# Design review: an antibody Fv against human APRIL

A phenylalanine on a surface loop stood out among the aspartates and arginines of this site on human APRIL, or tumor necrosis factor ligand superfamily member 13. None of these antibodies was made or assayed, and all structures and outcomes were computed.

Target sequence: AVLTQKQKKQHSVLHLVPINATSKDDSDVTEVMWQPALRRGRGLQAQGYGVRIQDAGVYLLYSQVLFQDVTFTMGQVVSREGQGRQETLFRCIRSMPSHPDRAYNSCYSAGVFHLHQGDILSVIIPRARAKLNLSPHGTFLGFVKL

Starting Fv: VH: QVQLQESGPGLVKPSETLSLTCTVSGFSISRASLHWVRQAPGKGLEWLGVIEFQDYTIYNTPFTSRLTISVDTSKNQFSLKLSSVTAADTAVYYCARLSSDGFDHWGQGTLVTVSS VL: EIVLTQSPDFQSVTPKEKVTITCRASQSVSDYLHWYQQKPDQSPKLLIKHVSELVSGIPSRFSGSGSGTDFTLTINSLEAEDAATYYCQQSISDHLTFGQGTKLEIK

Modelled complex:
């Protein structure tokens, strides 16, 4: 029984890297536009600024954003929109070095969440015009279905 | 169109809790940074605090022990509670939205007087 | 706490003159400095964000300059309706602060 269950388990994976980061006029946020870098299986669809969940289930989510900004604090929210509501799944906050030449820091968070079919997940920085480093080695978003 | 409007009692007794509500429309309150700013009569603007994405608050240092900001997304409202008030808390209270680091939308303001 | 100190506190001005208001920060705020106008019995109105970016709908006679710790709001040809109190505000910190205000009155 244990070997049979172990052998049947496969994990859908989507690892995303940034295309762009934008702030719209009259906005207090910066949003990241994503593209797939690694995909295994199905049930997750990249949709520009969001990822649509096609298969409900329990997922490990992780995000890192590499900031290059002189504000005192930076961070990101991973947000879920679905079933008529929006909620924060997790938030990451880091202090920024004050000297412009050293104004780099990265913020990494991960968590495990039950996601529903049709949910849209996005990475949002709650500051307009946030300056990010778009290197795929510093900024990324990922999903593993458990 | 973005709109914010403050409501609540205009008179509060000393030592009691000042309680105000800001009703918003024209944007998603769940993804917003929502601020309270006050202005004592004849004085300047004083930032009180913010709630970001309905769950993260930052309060101006003098108010950290007395101030609570909260959100009710079902009513499109966010609230201010300031406990143990004195005459020094008499002011016009504004709710405001930050956009591109500037406060581009303000409520009309509501005067709250703290008096016996 | 970042303290913003404006100068002057009060100025009596003649229409069509050039008016300059300064704001000094107690530490560098980079370009995270914004300007507001408040007329009597009204909410503040955003004029300029990020030092020099004029907000849509604000007359071109308003301009801003500076960097780091020293900033200036200029009204190039004062109109009667510009009689108001002006505030600077920084957003480099999560703890936002305003200057104490500069009141302009018409002579």
């Amino acid at each position: 029984a244990v070997l049979t269950q172990k052998q049947k388990k496969q994990h859908s994976v989507l690892h995303l890297v940034p295309i762009n980061a934008t702030s719209k006029d009259d906005s207090d946020v910066t949003e990241v536009m994503w593209q797939p870098a690694l995909r295994r299986g199905r049930g997750l669809q990249a949709q520009g600024y969001g990822v649509r969940i096609q298969d409900a289930g329990v997922y490990l989510l992780y995000s890192q954003v590499l900031f290059q900004d002189v504000t005192f604090t930076m961070g990101q929210v991973v947000s879920r929109e679905g079933q008529g509501r929006q909620e924060t799944l997790f938030r990451c906050i880091r202090s920024m070095p004050s000297h412009p030449d050293r104004a780099y820091n990265s913020c990494y968070s991960a968590g495990v969440f039950h996601l529903h079919q049709g949910d849209i997940l996005s990475v949002i920085i709650p500051r307009a015009r946030a300056k990010l480093n778009l290197s795929p080695h510093g900024t990324f978003l990922g999903f593993v279905k458990l | 169109q973005v709109q914010l409007q403050e409501s609540g009692p205009g008179l509060v007794k000393p030592s009691e809790t000042l309680s105000l509500t800001c009703t918003v429309s024209g944007f998603s309150i769940s993804r917003a940074s929502l601020h309270w700013v006050r202005q004592a009569p004849g004085k300047g603007l004083e930032w009180l605090g913010v709630i970001e994405f309905q769950d993260y608050t930052i309060y101006n240092t003098p108010f950290t022990s007395r101030l609570t900001i909260s959100v009710d997304t079902s009513k499109n409202q966010f609230s201010l509670k300031l406990s143990s008030v004195t005459a020094a808390d008499t002011a016009v209270y504004y709710c405001a939205r930050l956009s591109s680091d500037g406060f581009d939308h303000w409520g009309q303001g509501t005067l709250v007087t703290v008096s016996s | 706490e970042i303290v913003l100190t404006q100068s002057p506190d009060f100025q009596s001005v003649t229409p069509k003159e050039k008016v300059t208001i300064t704001c000094r920060a107690s530490q560098s705020v980079s370009d995270y400095l914004h300007w507001y106008q408040q007329k009597p019995d009204q909410s503040p109105k955003l004029l300029i964000k990020h030092v020099s970016e004029l907000v849509s709908g604000i007359p071109s006679r308003f301009s801003g300059s500076g960097s780091g710790t020293d900033f200036t709001l200029t009204i190039n040809s004062l109109e009667a309706e510009d009689a108001a109190t002006y505030y600077c505000q920084q957003s480099i910190s999560d703890h936002l602060t305003f200057g104490q205000g500069t009141k302009l009155e018409i002579k």

Numbering runs sequentially along each chain, without an antibody scheme. Binder residues are labelled heavy or light, and all others belong to the target.

In the starting model, the light chain packed around that phenylalanine, target F72. CDR-H3 followed the acidic loop around target D26, while CDR-H1 and CDR-H2 met the strands carrying target E31, R91 and I124.

## Trial 1: heavy L98->A

Heavy L98->A left predicted affinity about the same and was not kept. Both leucine and alanine at this CDR-H3 position only grazed target D28, suggesting that the larger side chain had contributed little.

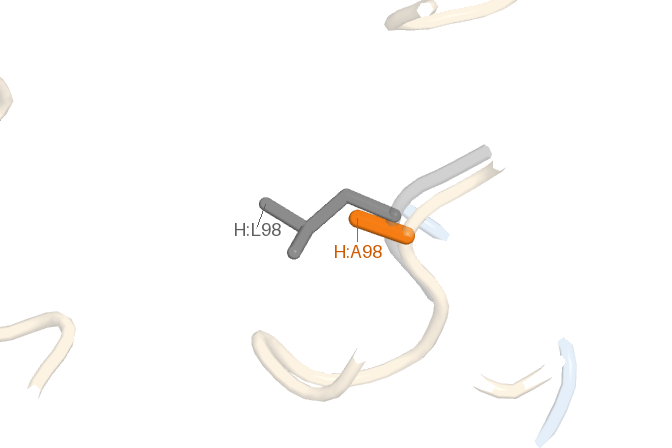
Heavy L98->A, with the old side chain gray and the new one orange; target residues, blue in close-ups, are too distant to appear here. In every panel, a dashed line is a polar contact in that particular model; the text follows the consensus of the predictions, so the two can differ.

## Trial 2: heavy D55->E

Heavy D55->E scored far below the working design. The CDR-H2 aspartate had lightly touched target T88 and R91, and with glutamate the Fv could not be placed reliably. Since the charge was conserved, the extra length may have been hard to accommodate.

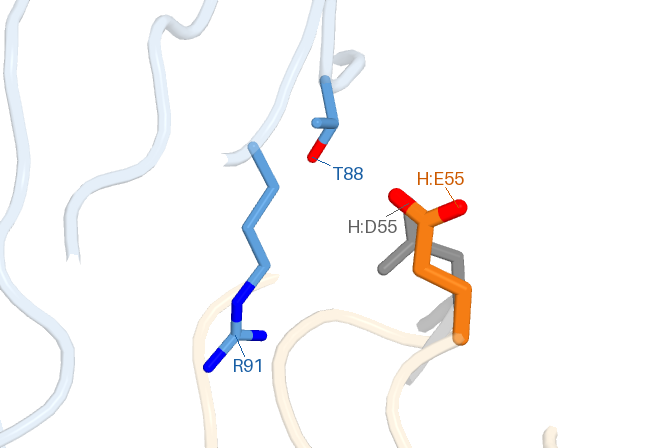
Heavy D55->E beside target T88 and R91.

## Trial 3: heavy L98->K + light K49->E + light I92->L

With heavy L98->K + light K49->E + light I92->L, predicted affinity hardly moved. Light E49, in the framework, removed a positive charge near target R129 but formed no lasting contact. Light L92 kept its CDR-L3 contacts with target V70 and F72 and added T71, while heavy K98 stayed peripheral. Heavy R97 gained a salt bridge to target D26 as heavy S33 lost its backbone bond to target D28, perhaps an even trade.

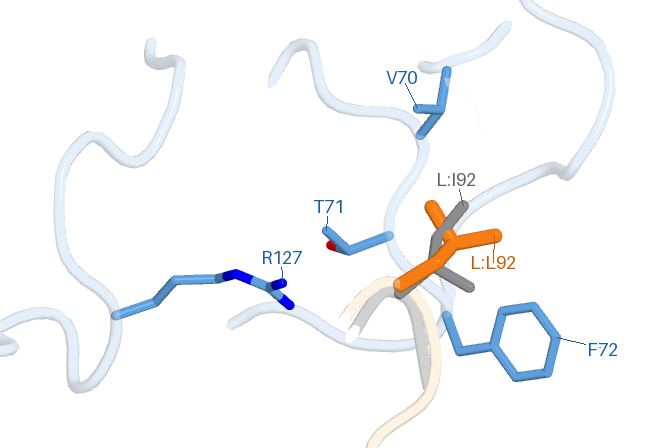
Light I92->L with target V70, T71, F72 and R127.

## Trial 4: heavy S99->A + light S91->T + light D94->P

Heavy S99->A + light S91->T + light D94->P scored slightly below the working design. Heavy A99 exchanged a hydrogen bond to the target D26 backbone for packing against S27. Light P94 rested on target T73, where aspartate had hydrogen-bonded, and light T91 kept the backbone bond to target R127. The lost polar contacts may explain the small decline.

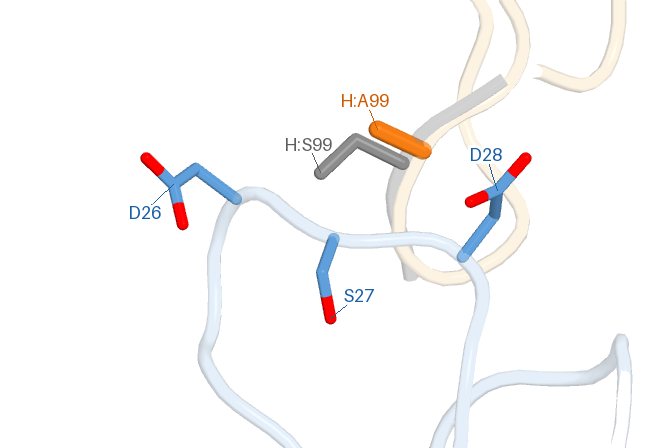
Heavy S99->A next to target D26, S27 and D28.

## Trial 5: heavy S33->H + heavy S99->Y + light Y32->R

The combination heavy S33->H + heavy S99->Y + light Y32->R scored about level with the working design. Heavy H33 in CDR-H1 added packing against target D28 and P126, and heavy Y99 spread across target D25 to S27. Light R32 in CDR-L1 formed a salt bridge with target D69 but approached the like charge of K131. Heavy F53 lost contact with target P126, and such costs may have offset the gains.

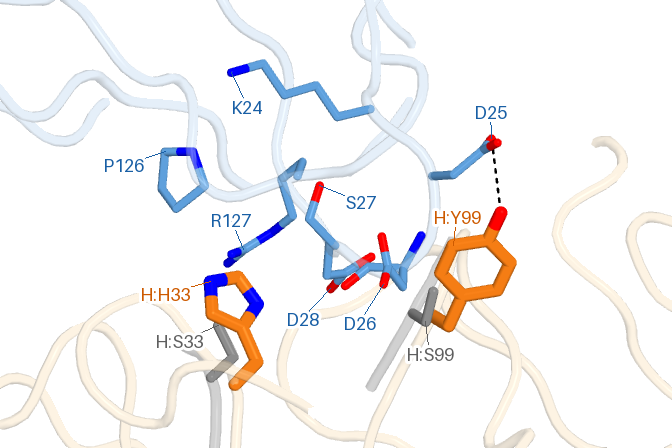
Heavy S99->Y and heavy S33->H with target K24 to D28, P126 and R127.

## Trial 6: heavy R31->S + heavy Y56->D + light H50->Q

Predicted affinity decreased sharply with heavy R31->S + heavy Y56->D + light H50->Q. No dependable binding mode emerged. Previously, heavy R31 in CDR-H1 had paired with target E31, heavy Y56 in CDR-H2 had covered target R91 and I93, and light H50 in CDR-L2 had leaned on target R129. Losing the charge or either ring could have been responsible.

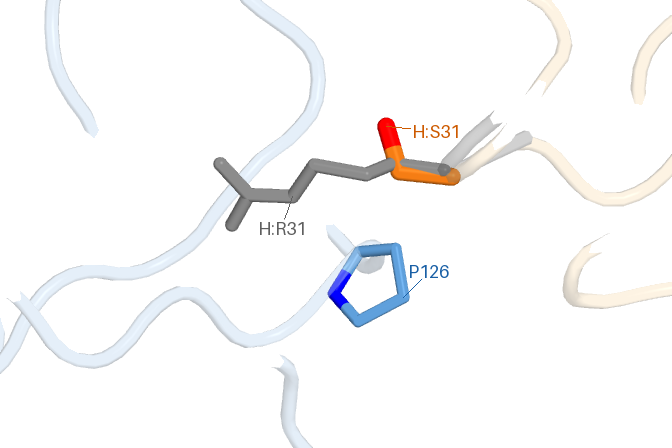
Heavy R31->S near target P126, with the old binder laid onto the new pose.

## Trial 7: heavy L98->V + heavy S99->A + heavy D101->N

Heavy L98->V + heavy S99->A + heavy D101->N increased predicted affinity, and all three CDR-H3 substitutions entered the working design. Heavy V98 packed against target D28, which leucine had only brushed, and heavy A99 traded its hydrogen bond for packing against target D26 and S27. Heavy N101 gave up the salt bridge to target R127 but lay against A128 and bonded to its backbone. The loop may have fitted more closely, although no single substitution could be credited.

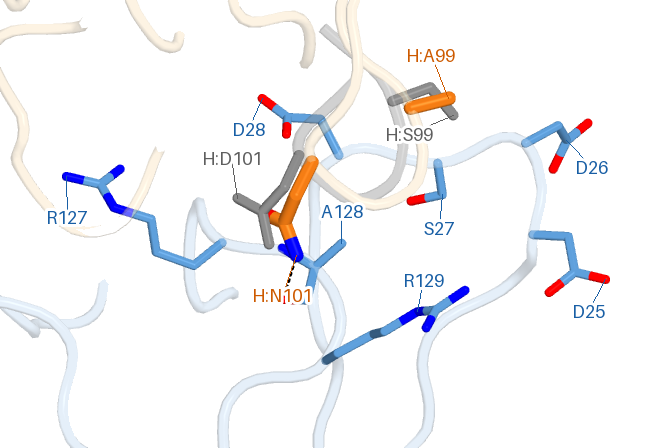
Heavy S99->A and heavy D101->N with target D25 to D28 and R127 to R129.

## Trial 8: heavy E52->W + heavy A99->M + light Y32->T

Heavy E52->W + heavy A99->M + light Y32->T scored far below the new working design, and the modelled complex became uncertain. Tryptophan replaced the CDR-H2 acid that had paired with target R91. Methionine added bulk where alanine had met target D26 and S27, and threonine replaced the tyrosine that had reached target D69 and T71. Lost charge pairing and crowding were both plausible causes.

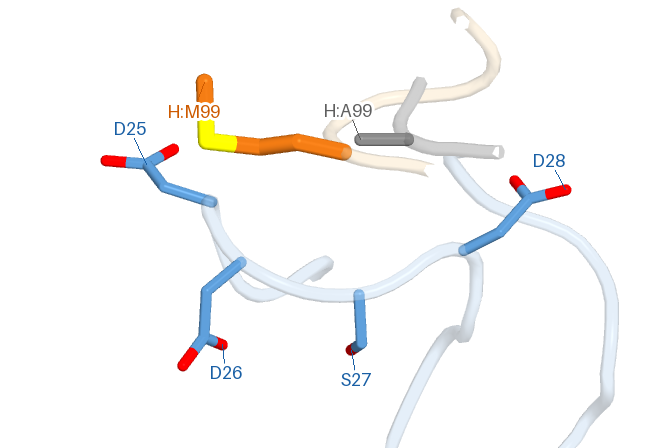
Heavy A99->M beside target D25 to D28.

## Trial 9: heavy S33->H + heavy Y56->W + light I92->N

For heavy S33->H + heavy Y56->W + light I92->N, the decrease in predicted affinity was large. Heavy H33 added packing against target D28 and P126, and heavy W56 covered the same residues as tyrosine. Light N92 kept the backbone bond to target F72 but replaced hydrophobic packing on V70 and F72 with hydrogen bonds to V70 and T71. That exchange may have been costly, as may the approach of heavy D104 to the similarly charged target D26.

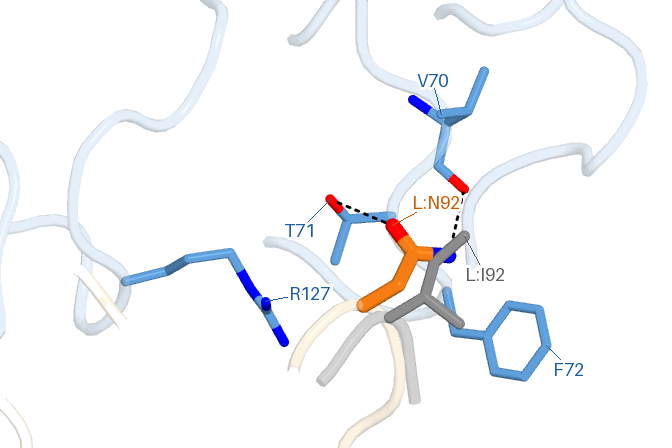
Light I92->N with target V70, T71, F72 and R127.

## Trial 10: heavy R31->Y + heavy S100->E + light Q27->F

Heavy R31->Y + heavy S100->E + light Q27->F greatly decreased predicted affinity, leaving no trustworthy pose. Tyrosine removed the charge that had paired with target E31, and glutamate put a long acid where serine had bonded to the backbone of target D25 and S27. Light Q27 in CDR-L1 had rested against target F72. The effects could not be separated.

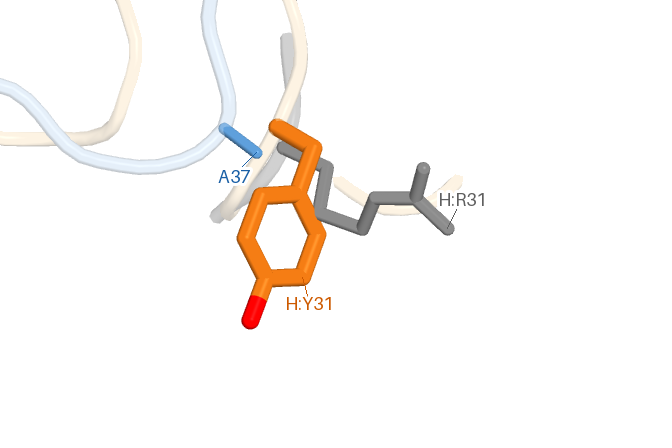
Heavy R31->Y near target A37, with the old binder superimposed on the new pose.

## Trial 11: light Y32->K

Light Y32->K scored above the working design and was carried forward. Tyrosine had hydrogen-bonded to target D69 and packed against T71, whereas lysine merely skimmed T71. Light H50 gained a hydrogen bond to target R129. A positive charge in the neighbourhood of target D69 might have helped, but no salt bridge appeared, and the contacts did not fully explain the gain.

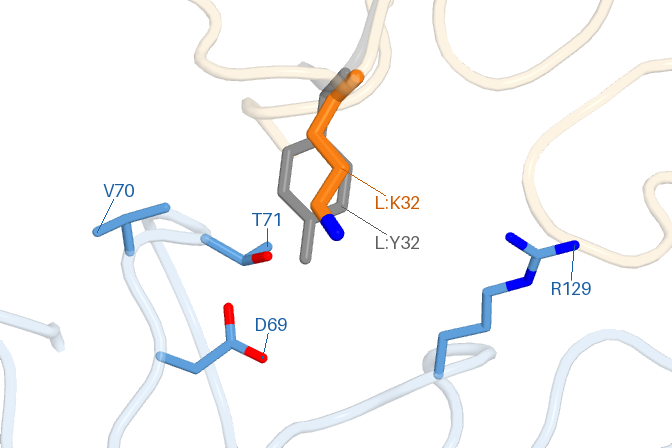
Light Y32->K with target D69, V70, T71 and R129.

## Trial 12: heavy R31->Y + light S93->I + light D94->N

With heavy R31->Y + light S93->I + light D94->N, the Fv scored far below the working design and had no well-defined placement. The substitutions removed the charges behind salt bridges from heavy R31 to target E31 and from light D94 to target R127. They also enlarged light S93, which had lain against target F72. Heavy R31 was again a suspect, although it had never been changed alone.

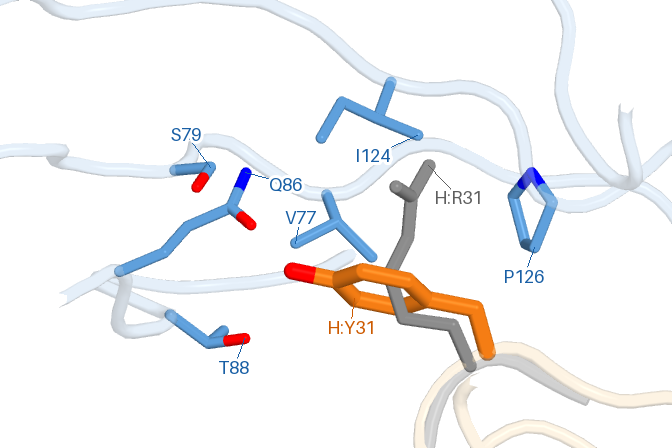
Heavy R31->Y near target V77, Q86, I124 and P126, with the old binder laid onto the new pose.

## Trial 13: heavy Q54->D

Heavy Q54->D decreased predicted affinity. The CDR-H2 glutamine had bonded to the backbone of target Q86, while aspartate instead packed against target V77 and T88 and paired with R91. Heavy S30 and heavy R31 also lost their contacts with target Q86. Because target R91 already had acidic partners, another may have been worth less than the contacts surrendered.

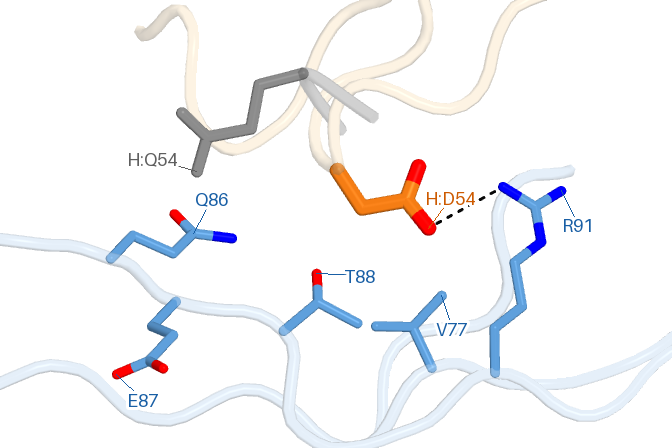
Heavy Q54->D among target V77, Q86, E87, T88 and R91.

## Trial 14: heavy F53->I + heavy S100->V + light I92->V

Heavy F53->I + heavy S100->V + light I92->V scored below the working design. Heavy F53 in CDR-H2 had covered target V29, I124 and P126, whereas isoleucine packed against target V77 and P126. Heavy V100 touched target A128 but lost the bonds to D25 and S27, and heavy E52 lost its salt bridge to target R91. Light V92 preserved its contacts, so the heavy substitutions seemed the likelier cause.

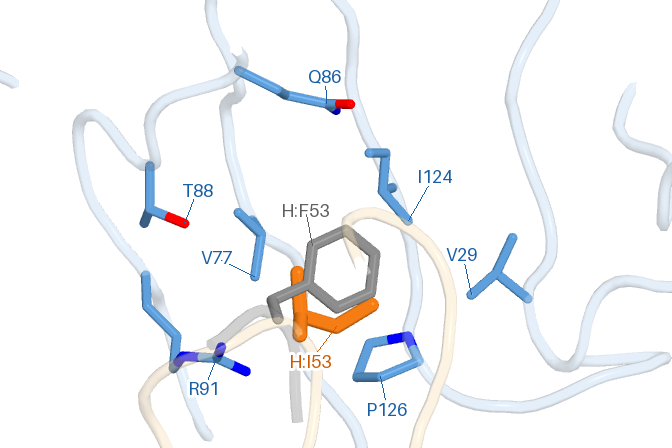
Heavy F53->I with target V29, V77, R91, I124 and P126.

## Trial 15: heavy F53->S + heavy A99->N + light S30->L

Heavy F53->S + heavy A99->N + light S30->L brought a steep decrease in predicted affinity, with no reliable docking. Serine removed the ring from the hydrophobic patch at target V29, I124 and P126, a plausible cause. However, asparagine also replaced the compact alanine beside target D26 and S27, and leucine enlarged a CDR-L1 residue that had scarcely reached target V70.

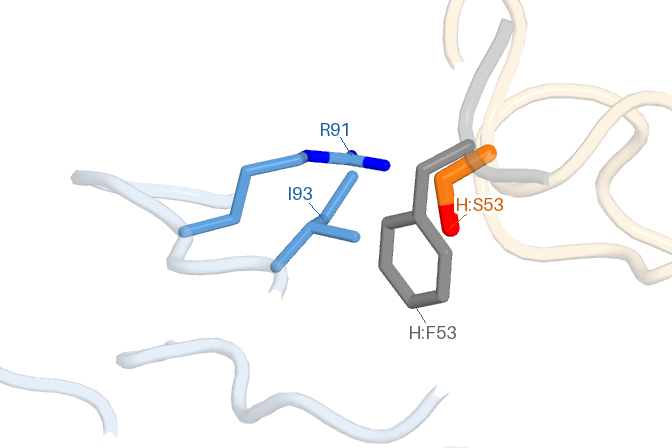
Heavy F53->S near target R91 and I93, with the old binder overlaid on the new pose.

## Trial 16: heavy D55->G + heavy V98->I + heavy S100->D

After heavy D55->G + heavy V98->I + heavy S100->D, predicted affinity was essentially unchanged. Glycine removed the salt bridge that heavy D55 had by then formed with target R91, and heavy I98 still packed against target D28. Heavy D100 kept the backbone bond to target S27 and paired with R129, but sat near the negative charge of D25. These effects may have cancelled.

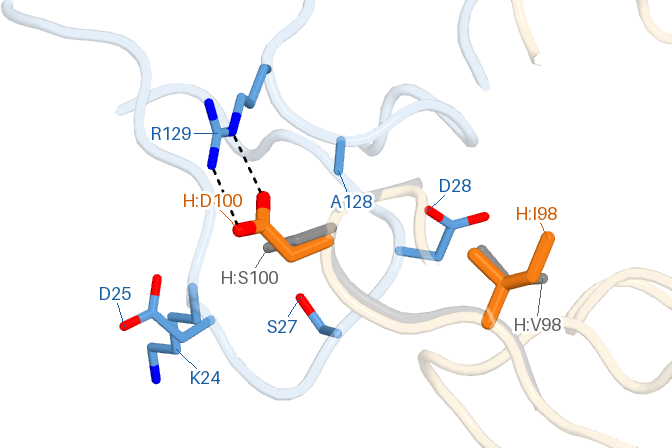
Heavy S100->D and heavy V98->I with target D25, S27, D28 and R129.

## Trial 17: light V55->E

Light V55->E scored on a par with the working design and was not retained. Neither residue at this CDR-L2 position held a persistent target contact, which probably explains the indifference, despite some shifts in heavy-chain contacts.

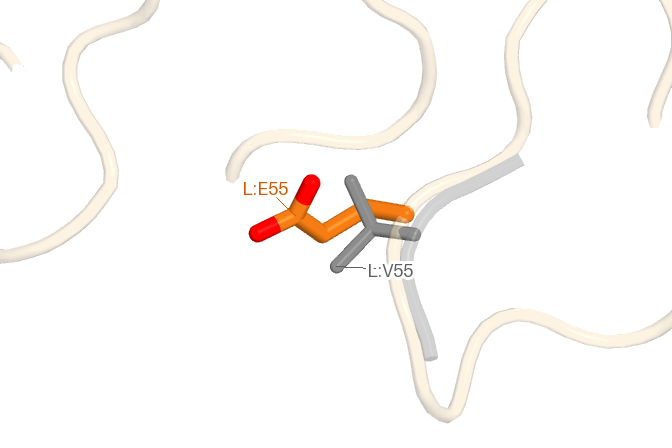
Light V55->E, with no target residue near enough to draw.

## Trial 18: heavy A32->H + heavy S100->D + light S91->D

Heavy A32->H + heavy S100->D + light S91->D slightly increased predicted affinity and joined the working design. Heavy H32 in CDR-H1 bonded to the target D26 backbone and packed against D28, where alanine had made no stable contact. Heavy D100 again paired with target R129 while lying near D25. Light S91 had only grazed target T71, but aspartate there formed a salt bridge and backbone bond with target R127. Any of these contacts could have supplied the small gain.

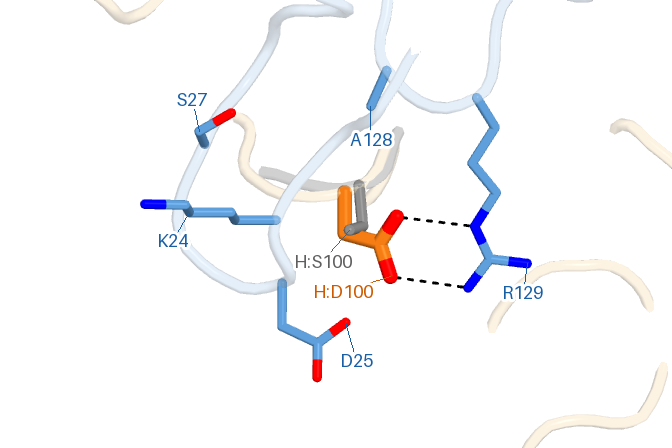
Heavy S100->D with target K24, D25, S27, A128 and R129.

## Trial 19: heavy D55->G + heavy V98->I + heavy N101->G

Heavy D55->G + heavy V98->I + heavy N101->G scored below the working design. Heavy G55 lost the hydrogen bond to target T88 and the salt bridge to R91, and heavy G101 kept only a glancing contact with target A128. Heavy I98 still met target D28. The first two substitutions had appeared in the neutral trial 16, which pointed toward the loss of heavy N101, though the backgrounds differed.

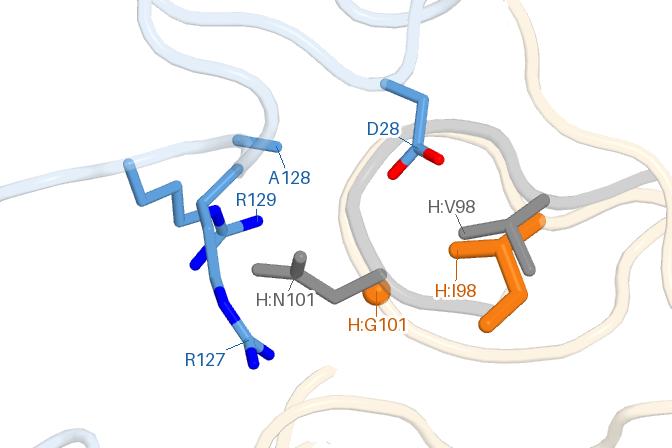
Heavy N101->G and heavy V98->I with target D28, R127, A128 and R129.

## The resulting design

The best design came from trial 18 and scored far above the start, with a confidently predicted interface. It carried heavy A32->H + heavy L98->V + heavy S99->A + heavy S100->D + heavy D101->N + light Y32->K + light S91->D.

Final Fv: VH: QVQLQESGPGLVKPSETLSLTCTVSGFSISRHSLHWVRQAPGKGLEWLGVIEFQDYTIYNTPFTSRLTISVDTSKNQFSLKLSSVTAADTAVYYCARVADNGFDHWGQGTLVTVSS VL: EIVLTQSPDFQSVTPKEKVTITCRASQSVSDKLHWYQQKPDQSPKLLIKHVSELVSGIPSRFSGSGSGTDFTLTINSLEAEDAATYYCQQDISDHLTFGQGTKLEIK

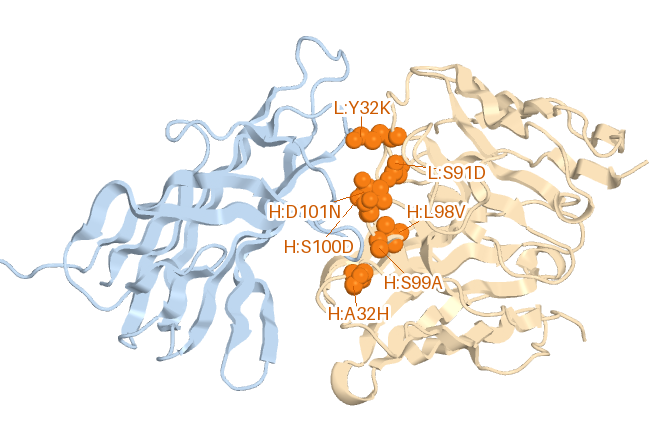
The whole final complex, with the target pale blue, the binder pale orange and side chains that differ from the start as orange spheres.

## What this target wants from a binder

The predictions favored acidic partners for the target's arginines: heavy E52 and heavy D55 for R91, light D91 for R127, and heavy D100 and light E53 for R129. Heavy R31 supplied the positive partner for target E31. Hydrophobic contact came from heavy F53 over target V29, I124 and P126, heavy Y56 over target R91 and I93, and an aliphatic residue at light 92 against target V70 and F72.

Along the acidic loop, the favored combination placed compact side chains at heavy 98 and 99 and histidine at heavy 32, with the amide of heavy N101 reaching the nearby target A128 backbone. Lysine at light 32 was the only gain traced to a single substitution.

The predictions argued against lengthening heavy D55 to glutamate or replacing heavy Q54 with aspartate. With less certainty, because the substitutions came in groups, they also disfavored removing the charge at heavy 31 or 52, losing the ring at heavy 53 or 56, making light 92 polar, or cutting heavy 101 back to glycine.